The target was a bacterial DUF3168 domain-containing protein.

Target sequence: MVNSIKQAIADKLVELYPLSTVYDENVPQNFKMPSFLISLINQDYEKRINQKYKSCVSFNIDYFSGQSTAKINLDCLNVQLDLFRAFDLIGSYRVLNKQAKITDKVLHFTFDINYSEMIPETGIVMKSQTTNTKL

Starting antibody Fv, with VH and VL each numbered sequentially: VH: QITLKESGPTLVKPTQTLTLTCTFSGFKPSPDNVFDSWIRQPPGKALEWLALIFEDGRKFNNPSLKSRLTVTKDTSKNQVVLTMTNMDPVDTATYYCARSIQYGAYDYWGQGTLVTVSS VL: DIQMTQSPSSLSTSVGDRVTITCRASQGIRFYLAWYQQKPGKAPKLLIYEADDLYSGVASRFSGSGSGTDFTFTISSLQPEDVATYFCQQIRELPLTFGQGTKLEIK

Backbone model:
Amino acid sequence: MVNSIKQAIADKLVELYPLSTVYDENVPQNFKMPSFLISLINQDYEKRINQKYKSCVSFNIDYFSGQSTAKINLDCLNVQLDLFRAFDLIGSYRVLNKQAKITDKVLHFTFDINYSEMIPETGIVMKSQTTNTKL
Amino acid sequence: QITLKESGPTLVKPTQTLTLTCTFSGFKPSPDNVFDSWIRQPPGKALEWLALIFEDGRKFNNPSLKSRLTVTKDTSKNQVVLTMTNMDPVDTATYYCARSIQYGAYDYWGQGTLVTVSS
Amino acid sequence: DIQMTQSPSSLSTSVGDRVTITCRASQGIRFYLAWYQQKPGKAPKLLIYEADDLYSGVASRFSGSGSGTDFTFTISSLQPEDVATYFCQQIRELPLTFGQGTKLEIK
């Protein structure tokens, strides 16, 4: 579930900014700009009745501008506005609690996604999502 | 000295496949998003972007031509290759390769090669 | 697709005159615009990036301004070597698109 949400986030960013690089969790030593970094901040996972599980996942997107020094902050403000406007739905998931902050010429954009899943009693082992993001 | 050079046929017949090679020399490594593009200019007309390819292999084609275009990059040879199928006389143009180092604008251009498509 | 429209299509003026060329985008492109010079038989040469930043090694008589949809390219005092065709390009989204060009001549 989390990996499919990350992929949906990456797909949305590529749609909006096809000329930017999108990284998942880690940037390489020689990372490119302009670029986005997707990070999982937190996940809550709760068993409810009738084999229903609820989860709230929080994501961070860092944006690193490739613009000249004088234009970086304006570029980050424009990207911030684009993300606020475009991140209402990610795939089928509603985006909640969107926040943005620009610190040291980096845009930090955070949000939450809530989802539910049903796991039958015979399949009680909850599967950990292994990150398999290729961007 | 930094150079880009297009090579390939200058005359093709309708329906043939065009293959052009761009050879890069004199470039230094860059940490920024570097991409290479093919751009054409019909005589007396505007430039038209055809395709681009990043150092990491991501590729994008002009949607108006996407099924006809293939762009590949051979980093060991410092070459980018354009293949364009089903050539037509309207495809007669000067074909340029170009490189963007940063900011998305094209910092470097080849001299261009005129490709004439005629029966 | 974002269409770029330049004005005028051609211009004939005297050495020392101020030259102004305009470029209009069909949609907002913020400052994601470049200006190129192309001399006959030669490849384009980058002059201005990000709407108003002068590219390294380019003469200071060249300048750009504007944001959003309306952009202006200026040569403050025309020199004989400035005879060329000038193009704008939007870099906001794919497909990348160019203006049709403005041919500049000296009377």
């Amino acid at each position: 579930m989390v990996n499919s949400i990350k992929q949906a986030i990456a797909d949305k960013l590529v749609e909006l900014y096809p000329l930017s690089t999108v990284y998942d969790e880690n940037v390489p030593q020689n990372f490119k700009m302009p670029s986005f970094l997707i990070s999982l901040i937190n996940q809550d996972y709760e068993k409810r009745i009738n084999q229903k599980y609820k989860s709230c996942v929080s994501f961070n997107i860092d944006y690193f501008s490739g613009q000249s020094t004088a234009k970086i902050n304006l570029d980050c403000l424009n990207v911030q506005l684009d993300l606020f406007r475009a991140f209402d739905l990610i795939g089928s998931y509603r985006v909640l609690n969107k926040q943005a902050k620009i610190t040291d010429k980096v845009l930090h954009f955070t949000f939450d996604i809530n989802y539910s899943e049903m796991i039958p009693e015979t399949g009680i082992v909850m599967k950990s999502q292994t990150t398999n993001t290729k961007l | 000295q930094i150079t880009l050079k297009e090579s390939g046929p200058t005359l093709v017949k309708p329906t043939q496949t065009l293959t052009l090679t761009c050879t890069f020399s004199g470039f230094k490594p860059s940490p920024d998003n570097v991409f290479d593009s093919w751009i054409r200019q019909p005589p007396g007309k505007a430039l038209e972007w055809l395709a681009l390819i990043f150092e990491d292999g991501r590729k994008f084609n002009n949607p108006s031509l996407k099924s006809r275009l293939t762009v590949t990059k051979d980093t060991s040879k410092n070459q980018v290759v354009l293949t364009m199928t089903n050539m037509d006389p309207v495809d007669t143009a000067t074909y340029y390769c170009a490189r963007s180092i940063q900011y998305g604008a094209y910092d470097y251009w080849g001299q261009g090669t005129l490709v004439t498509v005629s029966s | 697709d974002i269409q770029m429209t330049q004005s005028p299509s051609s211009l004939s003026t005297s050495v020392g005159d101020r030259v102004t060329i305009t470029c209009r985008a069909s949609q907002g492109i913020r400052f994601y615009l470049a200006w190129y010079q192309q001399k006959p038989g030669k490849a384009p040469k980058l002059l201005i990036y990000e709407a108003d930043d002068l590219y390294s090694g380019v003469a200071s008589r060249f300048s750009g301004s504007g944001s959003g949809t309306d952009f202006t390219f200026t040569i403050s005092s025309l020199q004989p070597e400035d005879v060329a065709t000038y193009f704008c390009q939007q870099i906001r989204e794919l497909p990348l698109t160019f203006g049709q060009g403005t041919k500049l001549e000296i009377k």

No experimental measurements were used; structures and binding effects alike were predicted by computation.

The first design put aspartate in place of VL Phe31 and isoleucine in place of VL Leu94, and its predicted interaction lost strength against the start. Neither this variant, altered in CDR-L1 and CDR-L3, nor the start could be placed reliably on the target, so no contacts explained the difference. The start remained the current lead.

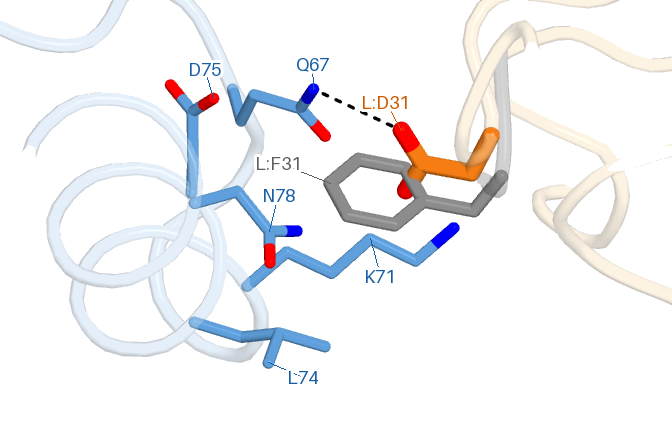
Aspartate in place of VL Phe31, with target Gln67, Lys71 and Asp75; the old side chain is gray, the new one orange and the target's residues blue. Each close-up shows one of several predicted models, with close polar atoms joined by dashes; the discussion ignores those that don't recur across predictions.

Versus the current lead, asparagine in place of VL Phe31 was predicted to bind far better. The Fv now took up a well-defined position, with VL Asn31 hydrogen-bonded to target Gln67. A small, neutral amide can both donate and accept hydrogen bonds, and probably suited this polar neighbor better than a phenyl ring. This design became the current lead.

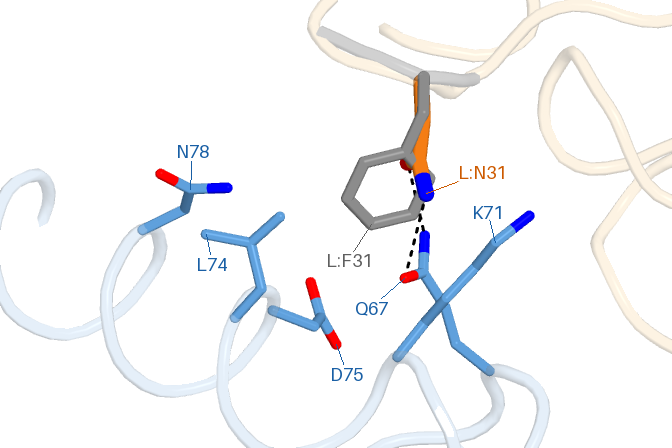
Asparagine in place of VL Phe31, with target Gln67, Lys71 and Asp75.

With tyrosine in place of VH Phe60 and serine in place of VL Ile91, the binder was expected to bind more tightly. In CDR-H2, the tyrosine preserved the ring's packing against target Pro18 and added a hydrogen bond to its backbone. VL residue 91 only grazed target Leu19 in either form.

Nearby, VH Asn33 gained packing against target Pro34, and VH Tyr103 shifted from target Gln67 to Leu19 and Pro34. VH Leu52 drew away from target Leu19, and VH Arg58 lost its hydrogen bond to target Thr21. The new tyrosine hydroxyl was a plausible contributor, but neither substitution was tested alone. Both were carried forward.

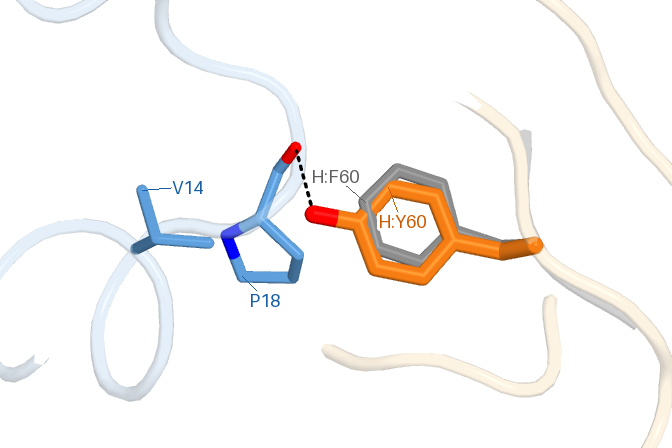
Tyrosine in place of VH Phe60, with target Val14 and Pro18.

The likely effect of threonine in place of VH Pro31 was that binding became neither stronger nor weaker. This CDR-H1 position bonded to target Met33 backbone to backbone, an arrangement that either side chain allowed. Proline was retained.

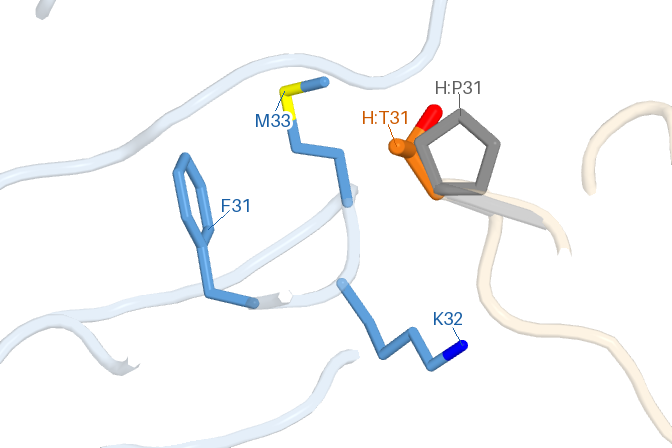
Threonine in place of VH Pro31, with target Phe31, Lys32 and Met33.

In the model, tyrosines in place of both VH Pro31 and VL Asn31 appeared to leave the Fv worse at binding. The VH backbone bond to target Met33 survived, whereas the VL tyrosine traded the hydrogen bond to target Gln67 for packing against Lys71 and Leu74. Together with the earlier phenylalanine, this suggested that aromatic rings suited VL position 31 poorly, although the VH substitution may have shared the cost. Neither was kept.

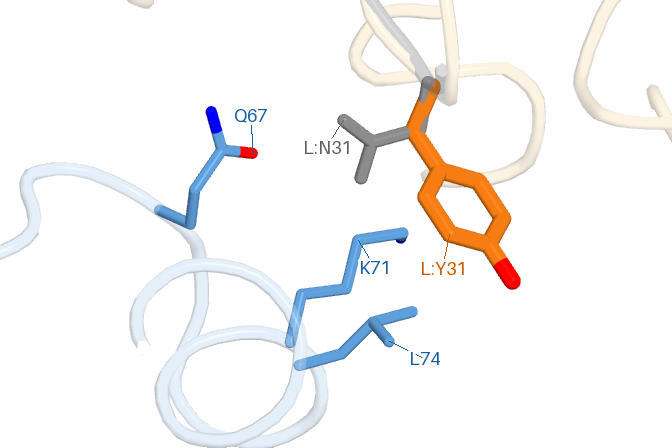
Tyrosine in place of VL Asn31, with target Gln67, Lys71 and Leu74.

With the current lead as the baseline, methionine in place of VH Asn33 and tryptophan in place of VH Gly104 lowered predicted affinity. Methionine kept the backbone pairing with target Met33 and lay against Thr21 and Lys32, but lacked asparagine's hydrogen bonds to Thr21 and the Pro34 backbone. In CDR-H3, tryptophan covered target Leu19 and Pro34, where glycine had only brushed Leu19, while VH Phe35 and VH Tyr103 lost their packing on that patch. The added bulk may simply have displaced existing contacts, and the pair was set aside.

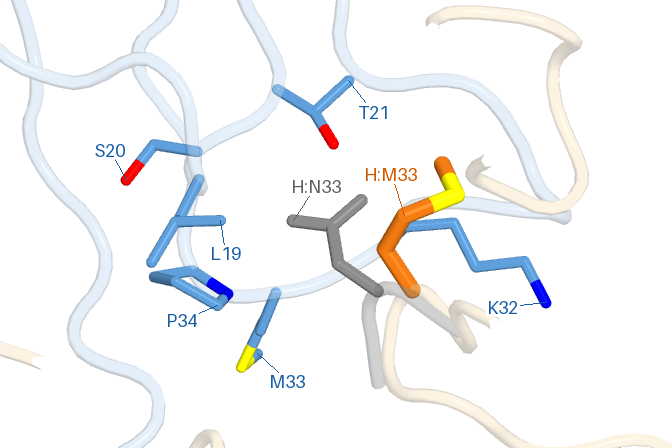
Methionine in place of VH Asn33, with target Thr21, Lys32, Met33 and Pro34.

The modelled interaction of the design with histidine in place of VH Arg58 and tyrosine in place of VL Leu94 was far weaker than that of the current lead. Arginine had hydrogen-bonded to the backbone of target Pro18 and Ser20, and leucine had rested against Pro18. The variant had no reliable binding position and was dropped. Histidine's shorter reach and tyrosine's bulk were both possible causes.

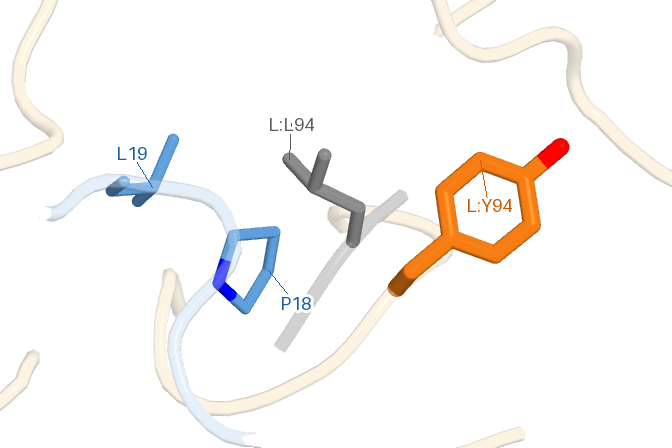
Tyrosine in place of VL Leu94, with target Pro18 and Leu19.

Versus the current lead, leucine in place of VH Tyr60 was predicted to bind about equally well. Leucine still packed against target Pro18 but could not supply the hydroxyl's hydrogen bond. That bond therefore seemed dispensable, a caution against crediting it with the earlier gain. Tyrosine stayed.

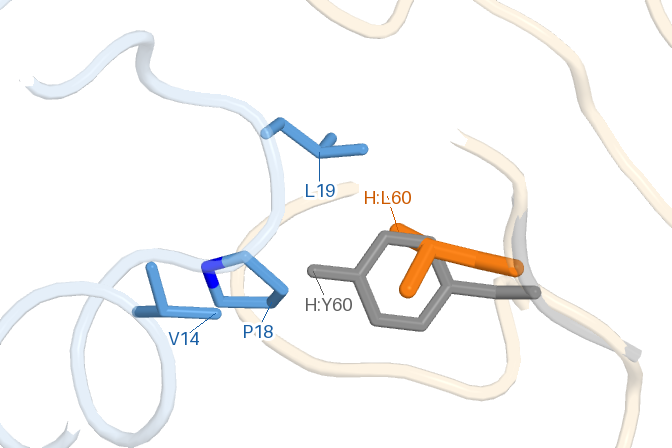
Leucine in place of VH Tyr60, with target Val14, Pro18 and Leu19.

With valine in place of VH Leu52 and tyrosine in place of VL Leu94, the binder was expected to bind far less tightly. The VH leucine had made only glancing contact with target Leu19, while the VL leucine had packed against target Pro18. Again no dependable complex emerged, and the current lead stood. The tyrosine common to both cases became the stronger suspect, though it was never tested alone.

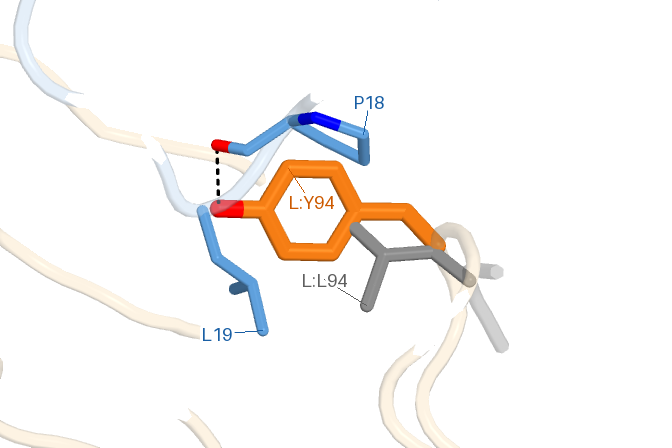
Tyrosine in place of VL Leu94, with target Pro18 and Leu19.

The likely effect of leucine in place of VL Glu50 was little change in binding. This CDR-L2 position lost its salt bridge to target Lys71 and its hydrogen bonds to Ser68, but kept its packing against Gln67 and its backbone bond to Lys71. New contacts, including those of VH Tyr103 with target Gly66, may have compensated, although CDR-H1 lost others. Charged groups also pay to shed water, so a salt bridge can yield little net benefit. Glutamate was retained.

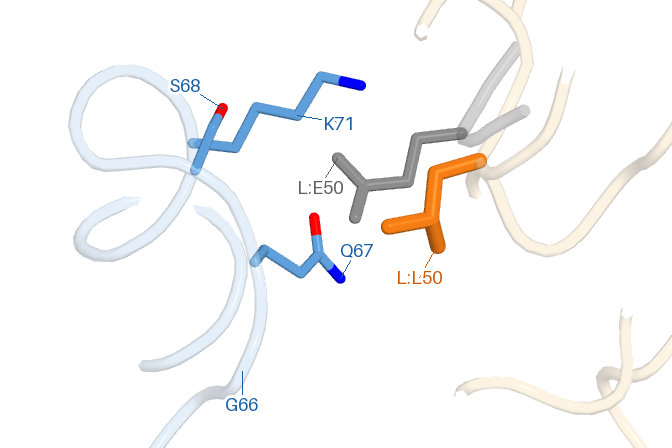
Leucine in place of VL Glu50, with target Gly66, Gln67, Ser68 and Lys71.

In the model, histidine in place of VH Gly104 and glycine in place of VL Arg30 appeared to leave the Fv far worse at binding. Removing the arginine erased a salt bridge to target Asp82 and most of the contact with Asn78. Histidine settled against target Leu19 and Pro34, while CDR-H1 lost its backbone hydrogen bonds to target Lys32 and Met33. Either disruption could have been costly, and neither substitution was kept.

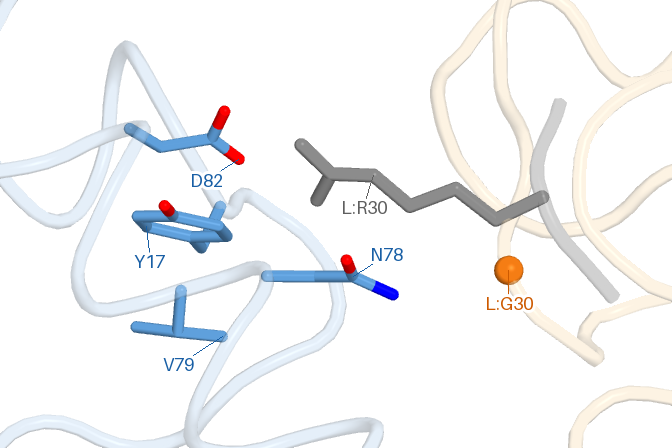
Glycine in place of VL Arg30, with target Asn78, Val79 and Asp82.

With the current lead as the baseline, tyrosine in place of VH Asp32 and serine in place of VH Tyr103 raised predicted affinity. The new ring packed against target Met33 and Gly66, which aspartate had scarcely reached. Serine gave up the old ring's packing against target Leu19 and Pro34 and only skimmed Gly66 and Gln67.

Hydrogen bonds also formed from VH Gln102 to target Ser68 and from VL Tyr32 to target Gln67, while VH Glu55 lost its salt bridge to target Lys32. Moving aromatic bulk from CDR-H3 to CDR-H1 may have let the loops fit more closely. The credit belonged to the pair, and this design became the current lead.

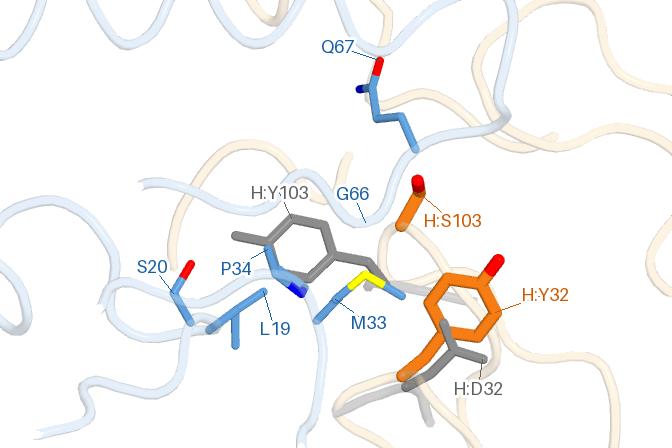
Tyrosine in place of VH Asp32 and serine in place of VH Tyr103, with target Leu19, Met33, Pro34, Gly66 and Gln67.

The predicted interaction of the design with arginine in place of VH Gln102 kept roughly the strength of the current lead. A hydrogen bond to target Ser68 gave way to bonds with the backbone of Gly66 and Gln67, apparently an even exchange along the same loop. Glutamine stayed.

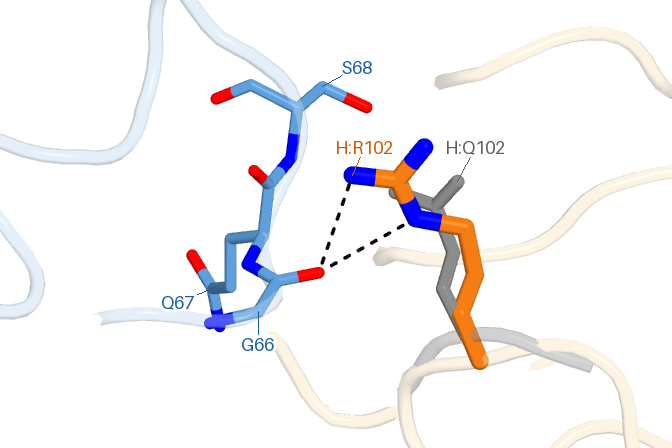
Arginine in place of VH Gln102, with target Gly66, Gln67 and Ser68.

Versus the current lead, a design with threonine in place of VH Gln102 and tryptophan in place of VL Leu94 was predicted to bind worse. Threonine bonded to the backbone of target Gly66 instead of to Ser68, and tryptophan still lay against target Pro18. However, VH Phe54 lost its packing against target Leu19, and VH Arg58 its bond to target Pro18. Gains elsewhere, including the restored VH Glu55 salt bridge, evidently fell short. The larger ring may have crowded its neighbors, and the pair was not adopted.

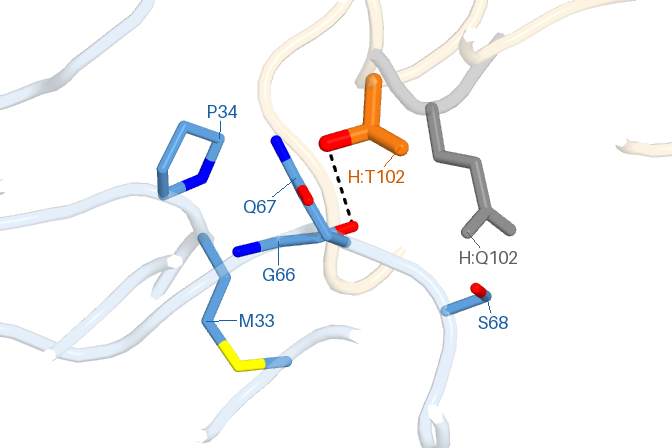
Threonine in place of VH Gln102, with target Gly66, Gln67 and Ser68.

The best design overall carried VH Tyr32, VH Tyr60, VH Ser103, VL Asn31 and VL Ser91, and was predicted to bind far better than the start, with a confidently modelled interface.

Final sequence: VH: QITLKESGPTLVKPTQTLTLTCTFSGFKPSPYNVFDSWIRQPPGKALEWLALIFEDGRKYNNPSLKSRLTVTKDTSKNQVVLTMTNMDPVDTATYYCARSIQSGAYDYWGQGTLVTVSS VL: DIQMTQSPSSLSTSVGDRVTITCRASQGIRNYLAWYQQKPGKAPKLLIYEADDLYSGVASRFSGSGSGTDFTFTISSLQPEDVATYFCQQSRELPLTFGQGTKLEIK

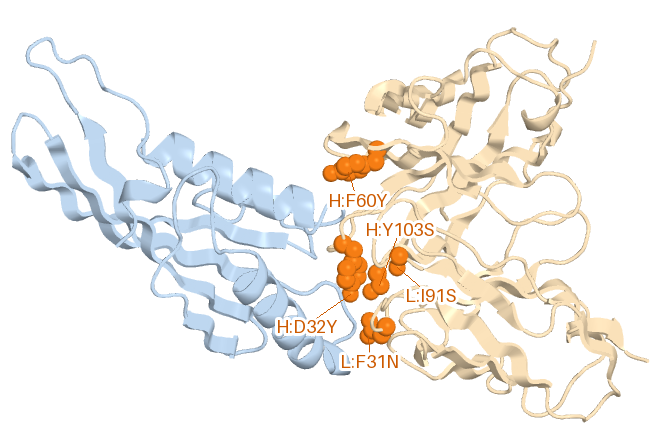
The whole final complex, with the target pale blue, the binder pale orange and the side chains that differ from the start as orange spheres.

The predictions favored nonpolar cover for target Pro18 and Leu19, supplied by VH Phe35, VH Phe54, VL Leu94 and either tyrosine or leucine at VH position 60, with VH Arg58 reaching the adjacent backbone. Around target Met33 and Pro34, they favored backbone pairing with CDR-H1, a small amide at VH position 33, and an aromatic ring at VH position 32 combined with serine at VH position 103.

On the target's polar surface, the clearest preference was for asparagine at VL position 31, facing Gln67. VL Arg30 and VL Arg92 met target Asp82, and acidic CDR-L2 residues met target Lys71, although VL Glu50 was replaceable by leucine. VH position 102 accepted glutamine or arginine. The predictions disfavored designs with aromatic rings at VL positions 31 or 94, bulk at VH position 104, or the loss of VH Asn33, VH Arg58 or VL Arg30, though most of these warnings rested on paired substitutions.